# Shaping a minibinder for a Fibrella glyoxalase

The target is a glyoxalase from Fibrella.

Target sequence: MMHDTSQNRDEGLLALRPEVATEPTTSNPAEAFQNGTLRPILKLQNELVLGLFRDYLTKRKQLGLEGRFARLPRPEQEAYIDHSVRTDQKFKNLLVGVVIGQFTTGEWTAFRIDEAELTRRTVQLIVQRLCSQIDLLVH

Starting binder sequence: GMTIKEFYYERIKPLYGDLIDEETEQAFLNGTPEEVKAFLTKKMKEVKKELDPNSDEFIDKDPFFYPLRVAVKRNFLGMKPGEDDDELN

Here is the predicted structure of the unmutated complex.
Amino acid sequence: MMHDTSQNRDEGLLALRPEVATEPTTSNPAEAFQNGTLRPILKLQNELVLGLFRDYLTKRKQLGLEGRFARLPRPEQEAYIDHSVRTDQKFKNLLVGVVIGQFTTGEWTAFRIDEAELTRRTVQLIVQRLCSQIDLLVH
Amino acid sequence: GMTIKEFYYERIKPLYGDLIDEETEQAFLNGTPEEVKAFLTKKMKEVKKELDPNSDEFIDKDPFFYPLRVAVKRNFLGMKPGEDDDELN
Repeated sequence: MMHDTSQNRDEGLLALRPEVATEPTTSNPAEAFQNGTLRPILKLQNELVLGLFRDYLTKRKQLGLEGRFARLPRPEQEAYIDHSVRTDQKFKNLLVGVVIGQFTTGEWTAFRIDEAELTRRTVQLIVQRLCSQIDLLVH
Repeated sequence: GMTIKEFYYERIKPLYGDLIDEETEQAFLNGTPEEVKAFLTKKMKEVKKELDPNSDEFIDKDPFFYPLRVAVKRNFLGMKPGEDDDELN
């Protein structure tokens, strides 16, 4: 039956979602989507996102004992991450795609209604997550 | 505090030395912090406009200038990392 294929995928995707901390109550739909959809998916995808950014740094010769990223002061490491993810459109699209690829049909529909804002929030969460785990990137 | 020239010799040159060309060095040695920020903004625009994003030169230079500009903003201009990033467009 036609609905079974789409419903089966959606159920499987939701079954993968890790538990996240209790979310604040909000009436803001974008914030609700962020807390109910984006944060669980980013927790699920954490190791892949770290691996993708390490690969990005390696291709740019920024990692390793002589790599400049590892030797930067922490505020400059954070600025590098923020700049790279926000301005390298090919890399930004790759990371956003890693998140979108985990959406149910309903989540994709909701995302499309406010795509510009929810993309912005997705990028912001990716940057925050990478910045909070810099020690894992450089070791 | 430390002058921008002292900052260059003590913090920037040791970290970046093989990527620092003479023009960039002279900007740090001769410019005010505001002038150095403007120079780095100009260089970032040039890199974006003039270099193939897949070339070795782009890969070496694009990630180089942004942290330098942040360092000048933070240490001499009292600015937050994202402040004035609209100038880069």

All structures and outcomes here are predicted by computer rather than measured, and real binding may differ.

## Binder helices 1 and 4

Problem: If P14A and Y66P were the only differences from the starting binder, would predicted binding remain the same?

Solution: No, it is expected to decrease. Binder P14, in helix 1, only grazes target R71, while Y66, in helix 4, rests against target A79 and H83. The mutant has no reliable placement on the target. Proline removes the aromatic ring and may strain helix 4, but neither swap can be blamed alone. The starting binder remains the best design so far.

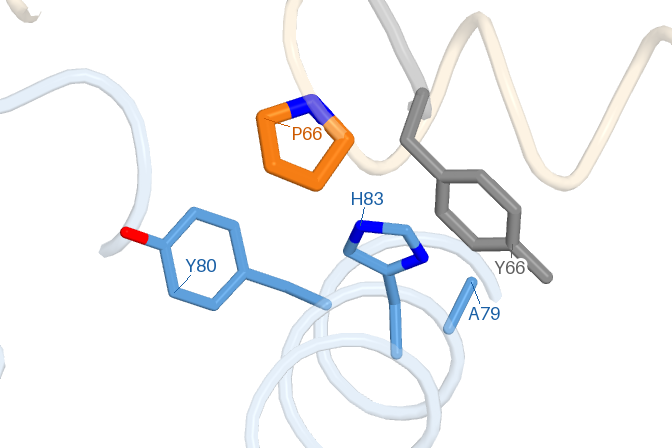
Y66P near target A79, Y80 and H83, with the old side chain gray, the new one orange and target residues blue. These views use one predicted model apiece and draw its polar contacts as dashes; the description keeps to bonds found in a majority of the models.

Problem: Does F58M strengthen the binder's predicted hold on the target?

Solution: No, modelled binding gets weaker, and the swap is dropped. Binder F58, in helix 4, has no lasting contact with the target, yet with methionine there the complex becomes uncertain. The contacts do not explain this, though the rigid ring might support the binder's own shape.

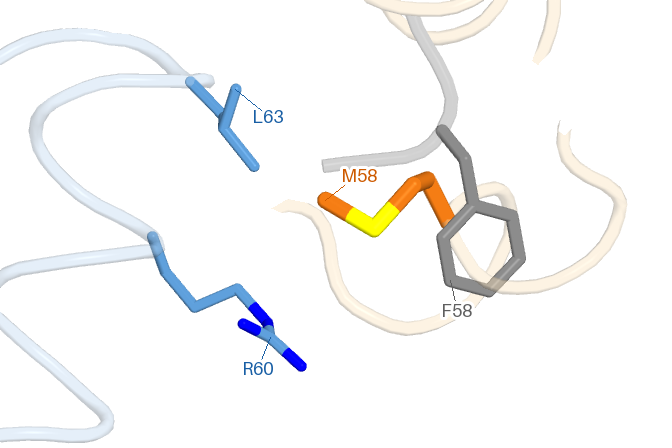
F58M with target R60 and L63.

Problem: How would predicted binding shift if the binder took on L15W and Y16K?

Solution: It would likely weaken sharply, so neither swap stays. In helix 1, binder L15 lies against target R71, and Y16 against target R68 and L72. No dependable pose emerges afterward. Tryptophan may crowd the site and lysine may repel the arginines, but their effects cannot be separated.

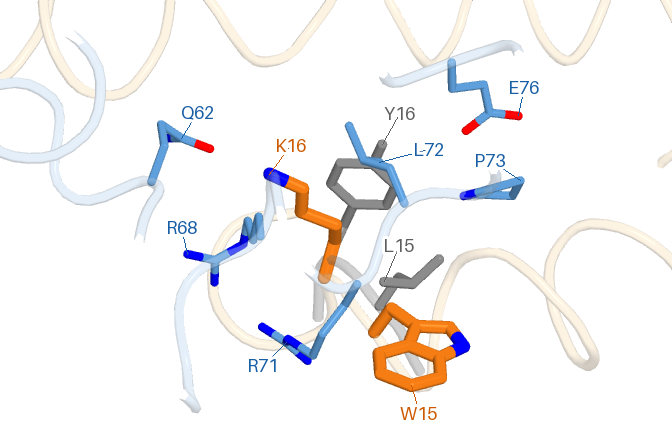
L15W and Y16K laid onto the earlier design's pose, with target Q62, R68, R71, L72, P73 and E76.

Problem: With only L15D and Y66F changed, would computed binding remain the same?

Solution: No, it is predicted to fall a long way, and the mutant, with no clear docking position, is discarded. Aspartate replaces the binder's greasy contact with target R71 by a short, charged group. Phenylalanine keeps the ring that meets target A79 and H83 but loses the hydroxyl. Either could matter, and offering an arginine an opposite charge is evidently no guarantee.

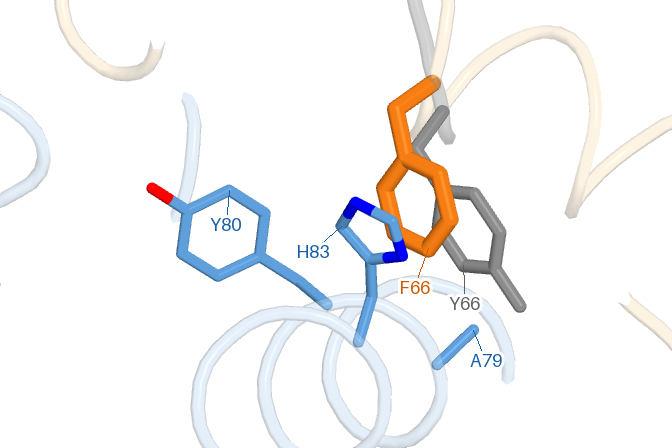
Y66F beside target A79, Y80 and H83.

## The target's R68, R71 and H83 surfaces

Problem: Does P14E tighten the binder's modelled grip?

Solution: No, predicted binding gets much weaker, so proline stays. Binder P14 merely brushes target R71, and the glutamate mutant cannot be placed with confidence. So faint a contact hardly explains the loss. Since both mutants lacking this proline fare poorly, it may shape helix 1 for its neighbors.

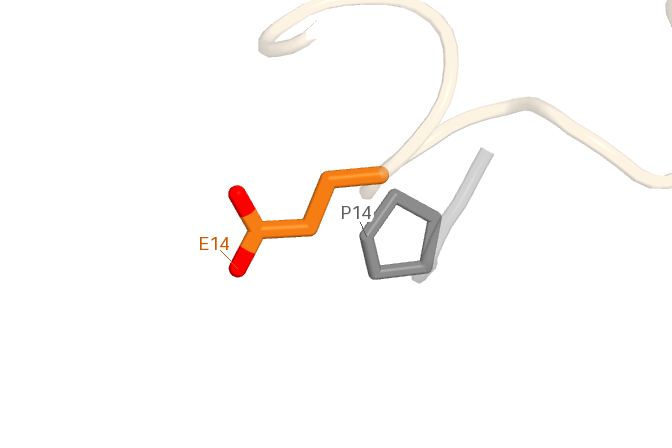
P14E, with no target residue close enough to be drawn.

Problem: How would computed binding respond to D18I and L19M?

Solution: It would likely weaken, and both swaps are set aside. In the loop after helix 1, binder D18 forms a salt bridge with target R68, and L19 leans on the same arginine. The mutant's position is unresolved. Isoleucine cannot pair with a positive charge, which is a plausible cause, although methionine may contribute.

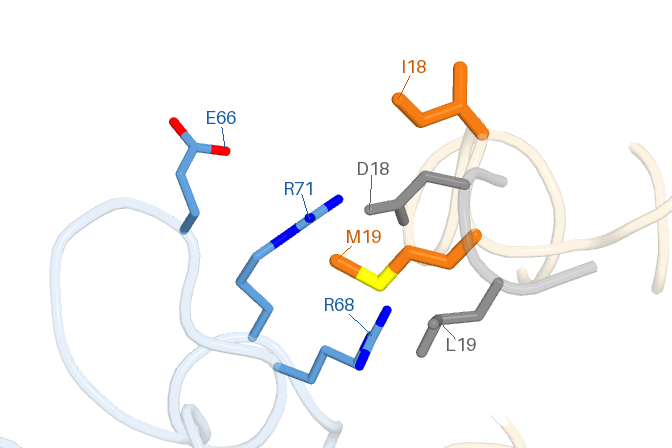
D18I and L19M with target E66, R68 and R71.

Problem: If D62N and Y66R were the only changes, would predicted binding hold steady?

Solution: No, it is expected to decrease greatly, so the pair is rejected. In helix 4, binder D62 skims target H83, while Y66 covers target A79 and H83. The model finds no convincing arrangement for the mutant. A flexible, charged arginine may be a poor substitute for a flat ring here, but the charge lost through D62N could also count.

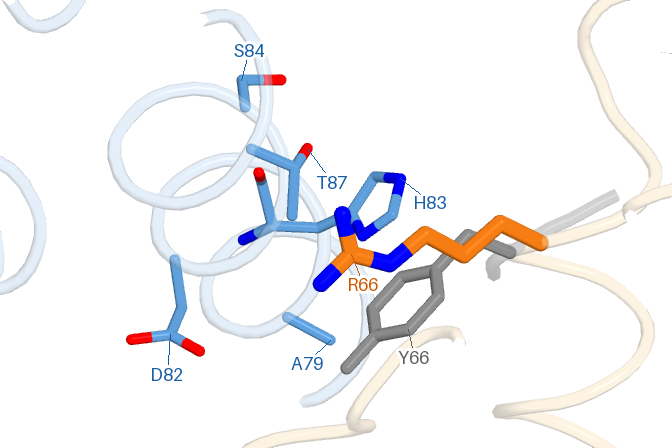
Y66R laid onto the earlier design's pose, with target A79, D82, H83, S84 and T87.

Problem: Does L15A strengthen predicted binding?

Solution: No, the computed hold gets weaker, and leucine is retained. Binder L15 nestles against target R71, whereas the alanine mutant has no trustworthy pose. An arginine's stem offers a nonpolar surface, and a lone methyl group is probably too short to cover it.

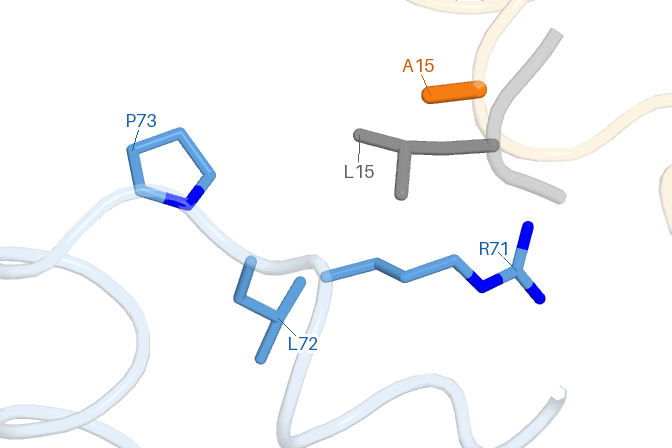
L15A laid onto the earlier design's pose, with target R71, L72 and P73.

## Along helix 4 and across to helix 1

Problem: How would modelled binding shift if the binder took on F58E?

Solution: It would likely weaken severely, so the swap is abandoned. Binder F58 has no persistent partner on the target, and the mutant's placement is doubtful, so contacts again give no explanation. With methionine costly and glutamate costlier, this helix 4 position seems to prefer a nonpolar ring.

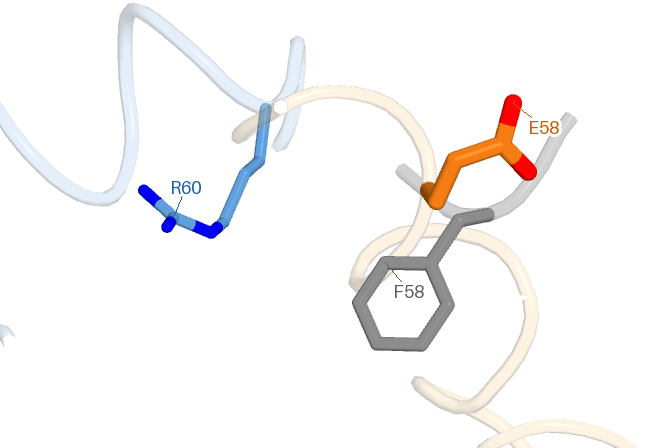
F58E with target R60.

Problem: If R74K were the only difference, would predicted binding remain the same?

Solution: No, it is expected to decrease, and arginine stays. Binder R74, in helix 4, sits against target P75, but the lysine mutant does not settle into a credible pose. Both residues are positive, so arginine's longer reach and broad, flat tip probably matter beyond charge.

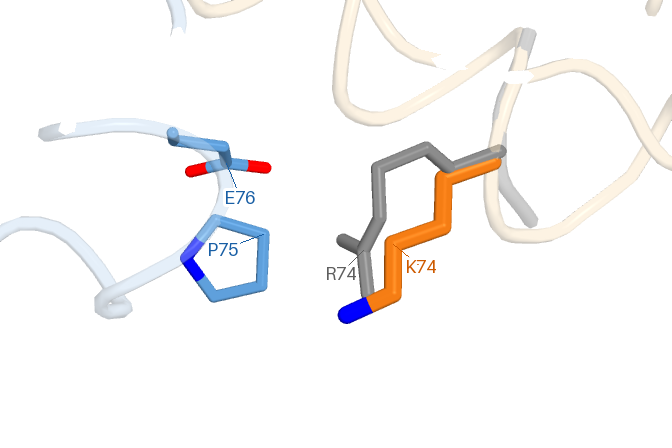
R74K near target P75 and E76.

Problem: Do P63Y and Y66L improve the binder's computed hold?

Solution: No, predicted binding gets weaker, and neither is kept. In helix 4, binder P63 meets target Y80, and Y66 meets target A79 and H83. How the mutant docks is unclear. Tyrosine may be too bulky at position 63, or leucine may cover less surface at 66. Every mutant lacking Y66 loses ground, but each carries another swap too.

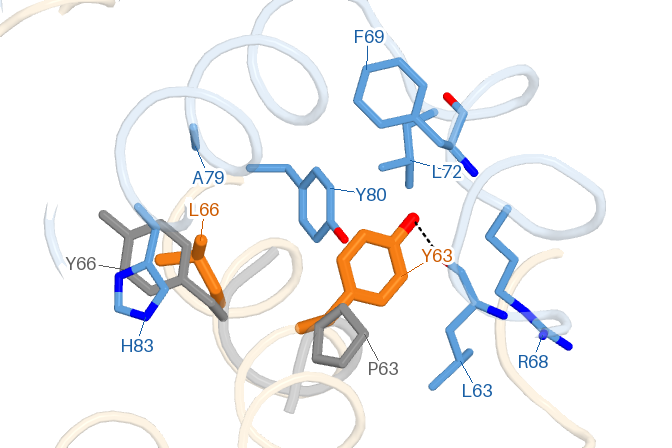
P63Y and Y66L with target L63, R68, F69, L72, A79, Y80 and H83.

Problem: How would L15F affect predicted binding?

Solution: It would likely weaken a great deal, leaving the starting binder as the best design so far. The fit of binder L15 against target R71 gives way to an uncertain complex. Alanine and phenylalanine each do worse alone, as do the paired mutants with tryptophan or aspartate. This suggests the site suits leucine's particular size and branched, nonpolar shape.

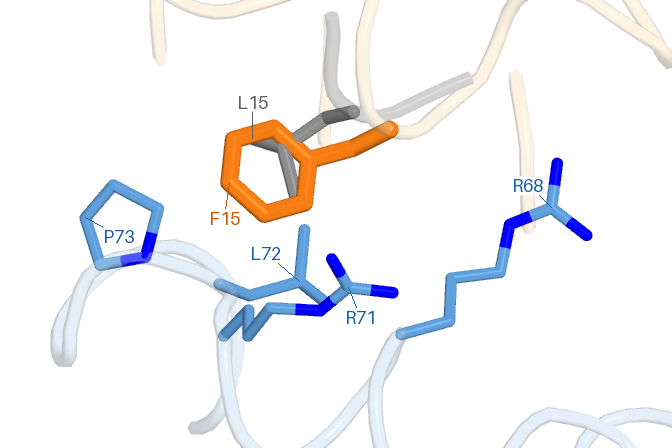
L15F with target R68, R71, L72 and P73.

## Around target H83, R60 and Y80

Problem: If D62H were the only difference, would computed binding remain the same?

Solution: No, it is predicted to increase greatly, making this mutant the best design so far. Binder D62 scarcely reaches target H83, whereas H62 both presses against it and forms a hydrogen bond to it. Histidine combines a flat ring with polar nitrogens, which probably lets it do both jobs.

The pose also shifts. Binder L15 gains contact with target R68, Y16 moves from target R68 to target L63, and binder L19 reaches target Q62. Some of the benefit may come from this reseating.

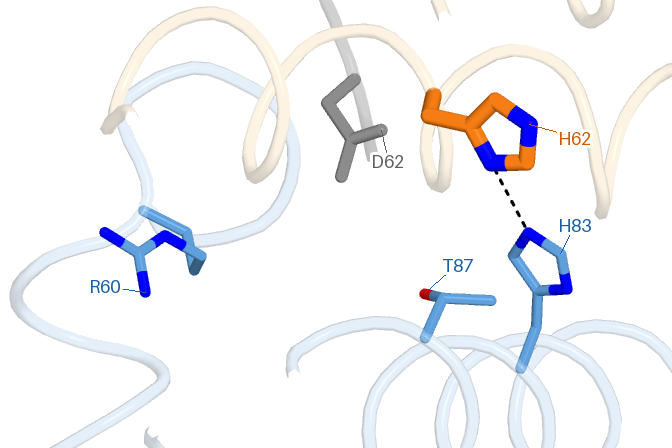
D62H with target R60, H83 and T87.

Problem: Does adding D56S to the D62H design strengthen its predicted hold?

Solution: No, modelled binding gets far weaker, so D62H goes forward alone. Binder D56, in helix 4, forms a salt bridge with target R60, and with serine the pose is no longer well defined. A small, neutral hydroxyl cannot replace that charge pairing, which probably anchors this end of the helix.

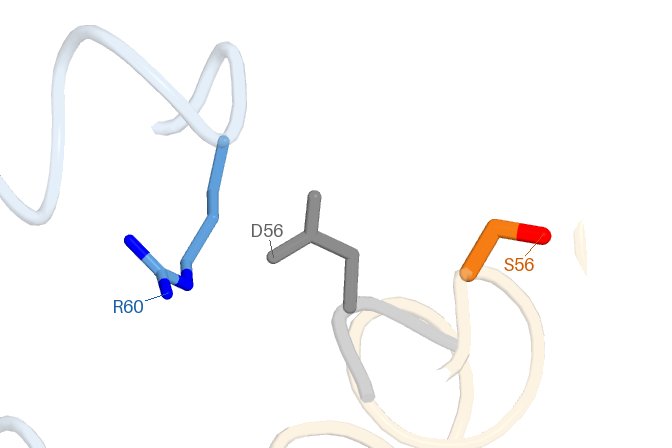
D56S near target R60.

Problem: How would predicted binding shift if the D62H design took on L19E and P63S?

Solution: It would probably strengthen, and both swaps join the best design so far. In the binder's loop, L19 lies against target Q62 and R68, while E19 forms a salt bridge with R68. In helix 4, binder P63 rests on target Y80 and H83, which S63 only grazes.

Elsewhere, binder Y16 returns from target L63 to R68, binder N54 gains a backbone hydrogen bond with target K90, and binder I59 meets target T87. Hydrogen bonds involving the backbone are lost between binder L15 and target R68, and between binder D60 and target K61. The new salt bridge is an appealing explanation, but serine might also relax the helix, and neither swap is tested alone.

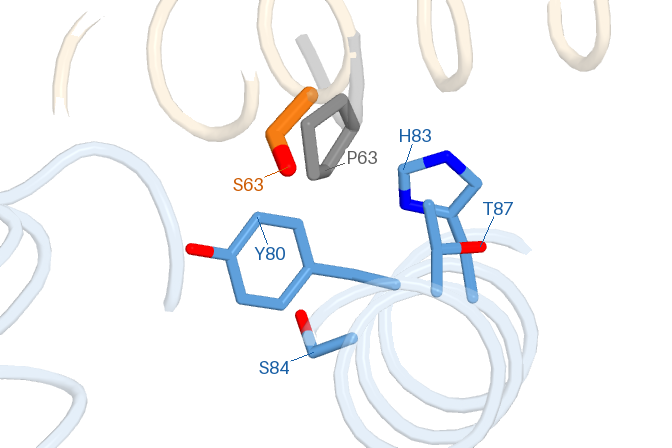
P63S with target Y80, H83, S84 and T87.

Problem: If P67M were the only difference from the best design so far, would computed binding remain the same?

Solution: No, it is predicted to increase, and the swap is kept. Binder P67, in helix 4, now has only a glancing contact with target Y80. Methionine settles against both target E76 and Y80, so its long, flexible side chain probably fills space that proline leaves open. Binder L15 regains its backbone hydrogen bond with target R68, E19 meets target Q62, and R74 meets target E76, although binder Y66 loses contact with target A79.

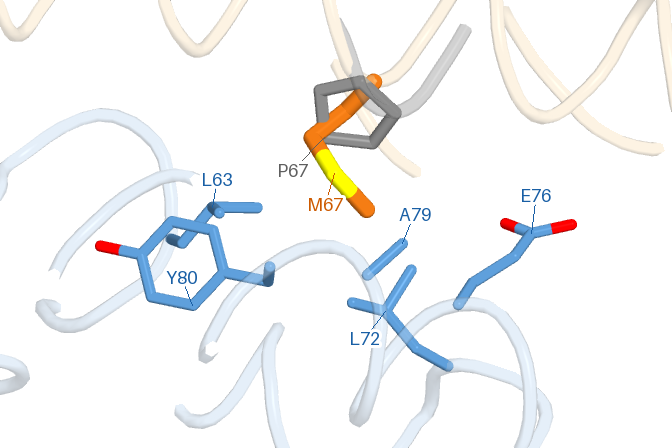
P67M with target L63, L72, E76, A79 and Y80.

## The whole interface

The best design overall carries L19E, D62H, P63S and P67M. Its interface is modelled with confidence, and it is predicted to bind far better than the starting binder.

Final binder sequence: GMTIKEFYYERIKPLYGDEIDEETEQAFLNGTPEEVKAFLTKKMKEVKKELDPNSDEFIDKHSFFYMLRVAVKRNFLGMKPGEDDDELN

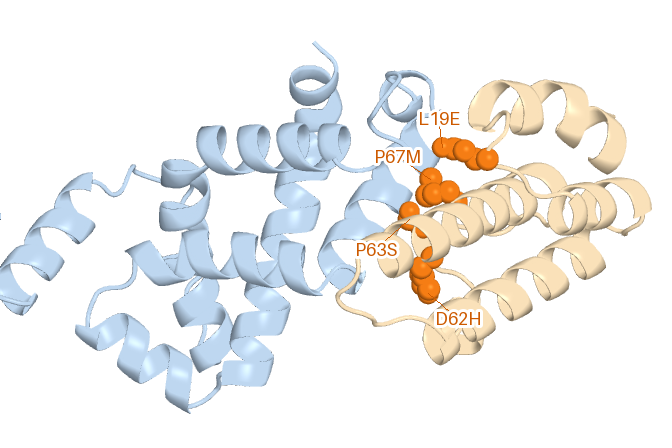
The final complex, with the target pale blue, the binder pale orange and side chains that differ from the start as orange spheres.

The predictions favor a binder whose helix 4 carries much of the interface. They favor histidine at binder position 62 to pack against and hydrogen bond with target H83, and methionine at 67 to reach target E76 and Y80. Binder R74 spans target P73, P75 and E76, forming a salt bridge with E76. Keeping binder Y66 against target H83 also looks prudent, though its role is never isolated.

They also favor acidic residues facing the target's positive charges: binder D56 with target R60 and K90, binder D60 with target R60, and binder E19 with target R68, the last introduced together with a small serine at 63. In helix 1, they favor leucine at 15 against target R68 and R71, with binder Y16 alongside on target R68.

The predictions argue against shrinking or enlarging binder L15, removing the charge of D56, or trading R74 for lysine. They also caution against replacing binder P14 or F58, which seem to matter even while making little contact. In the final design, F58 rests against target T87.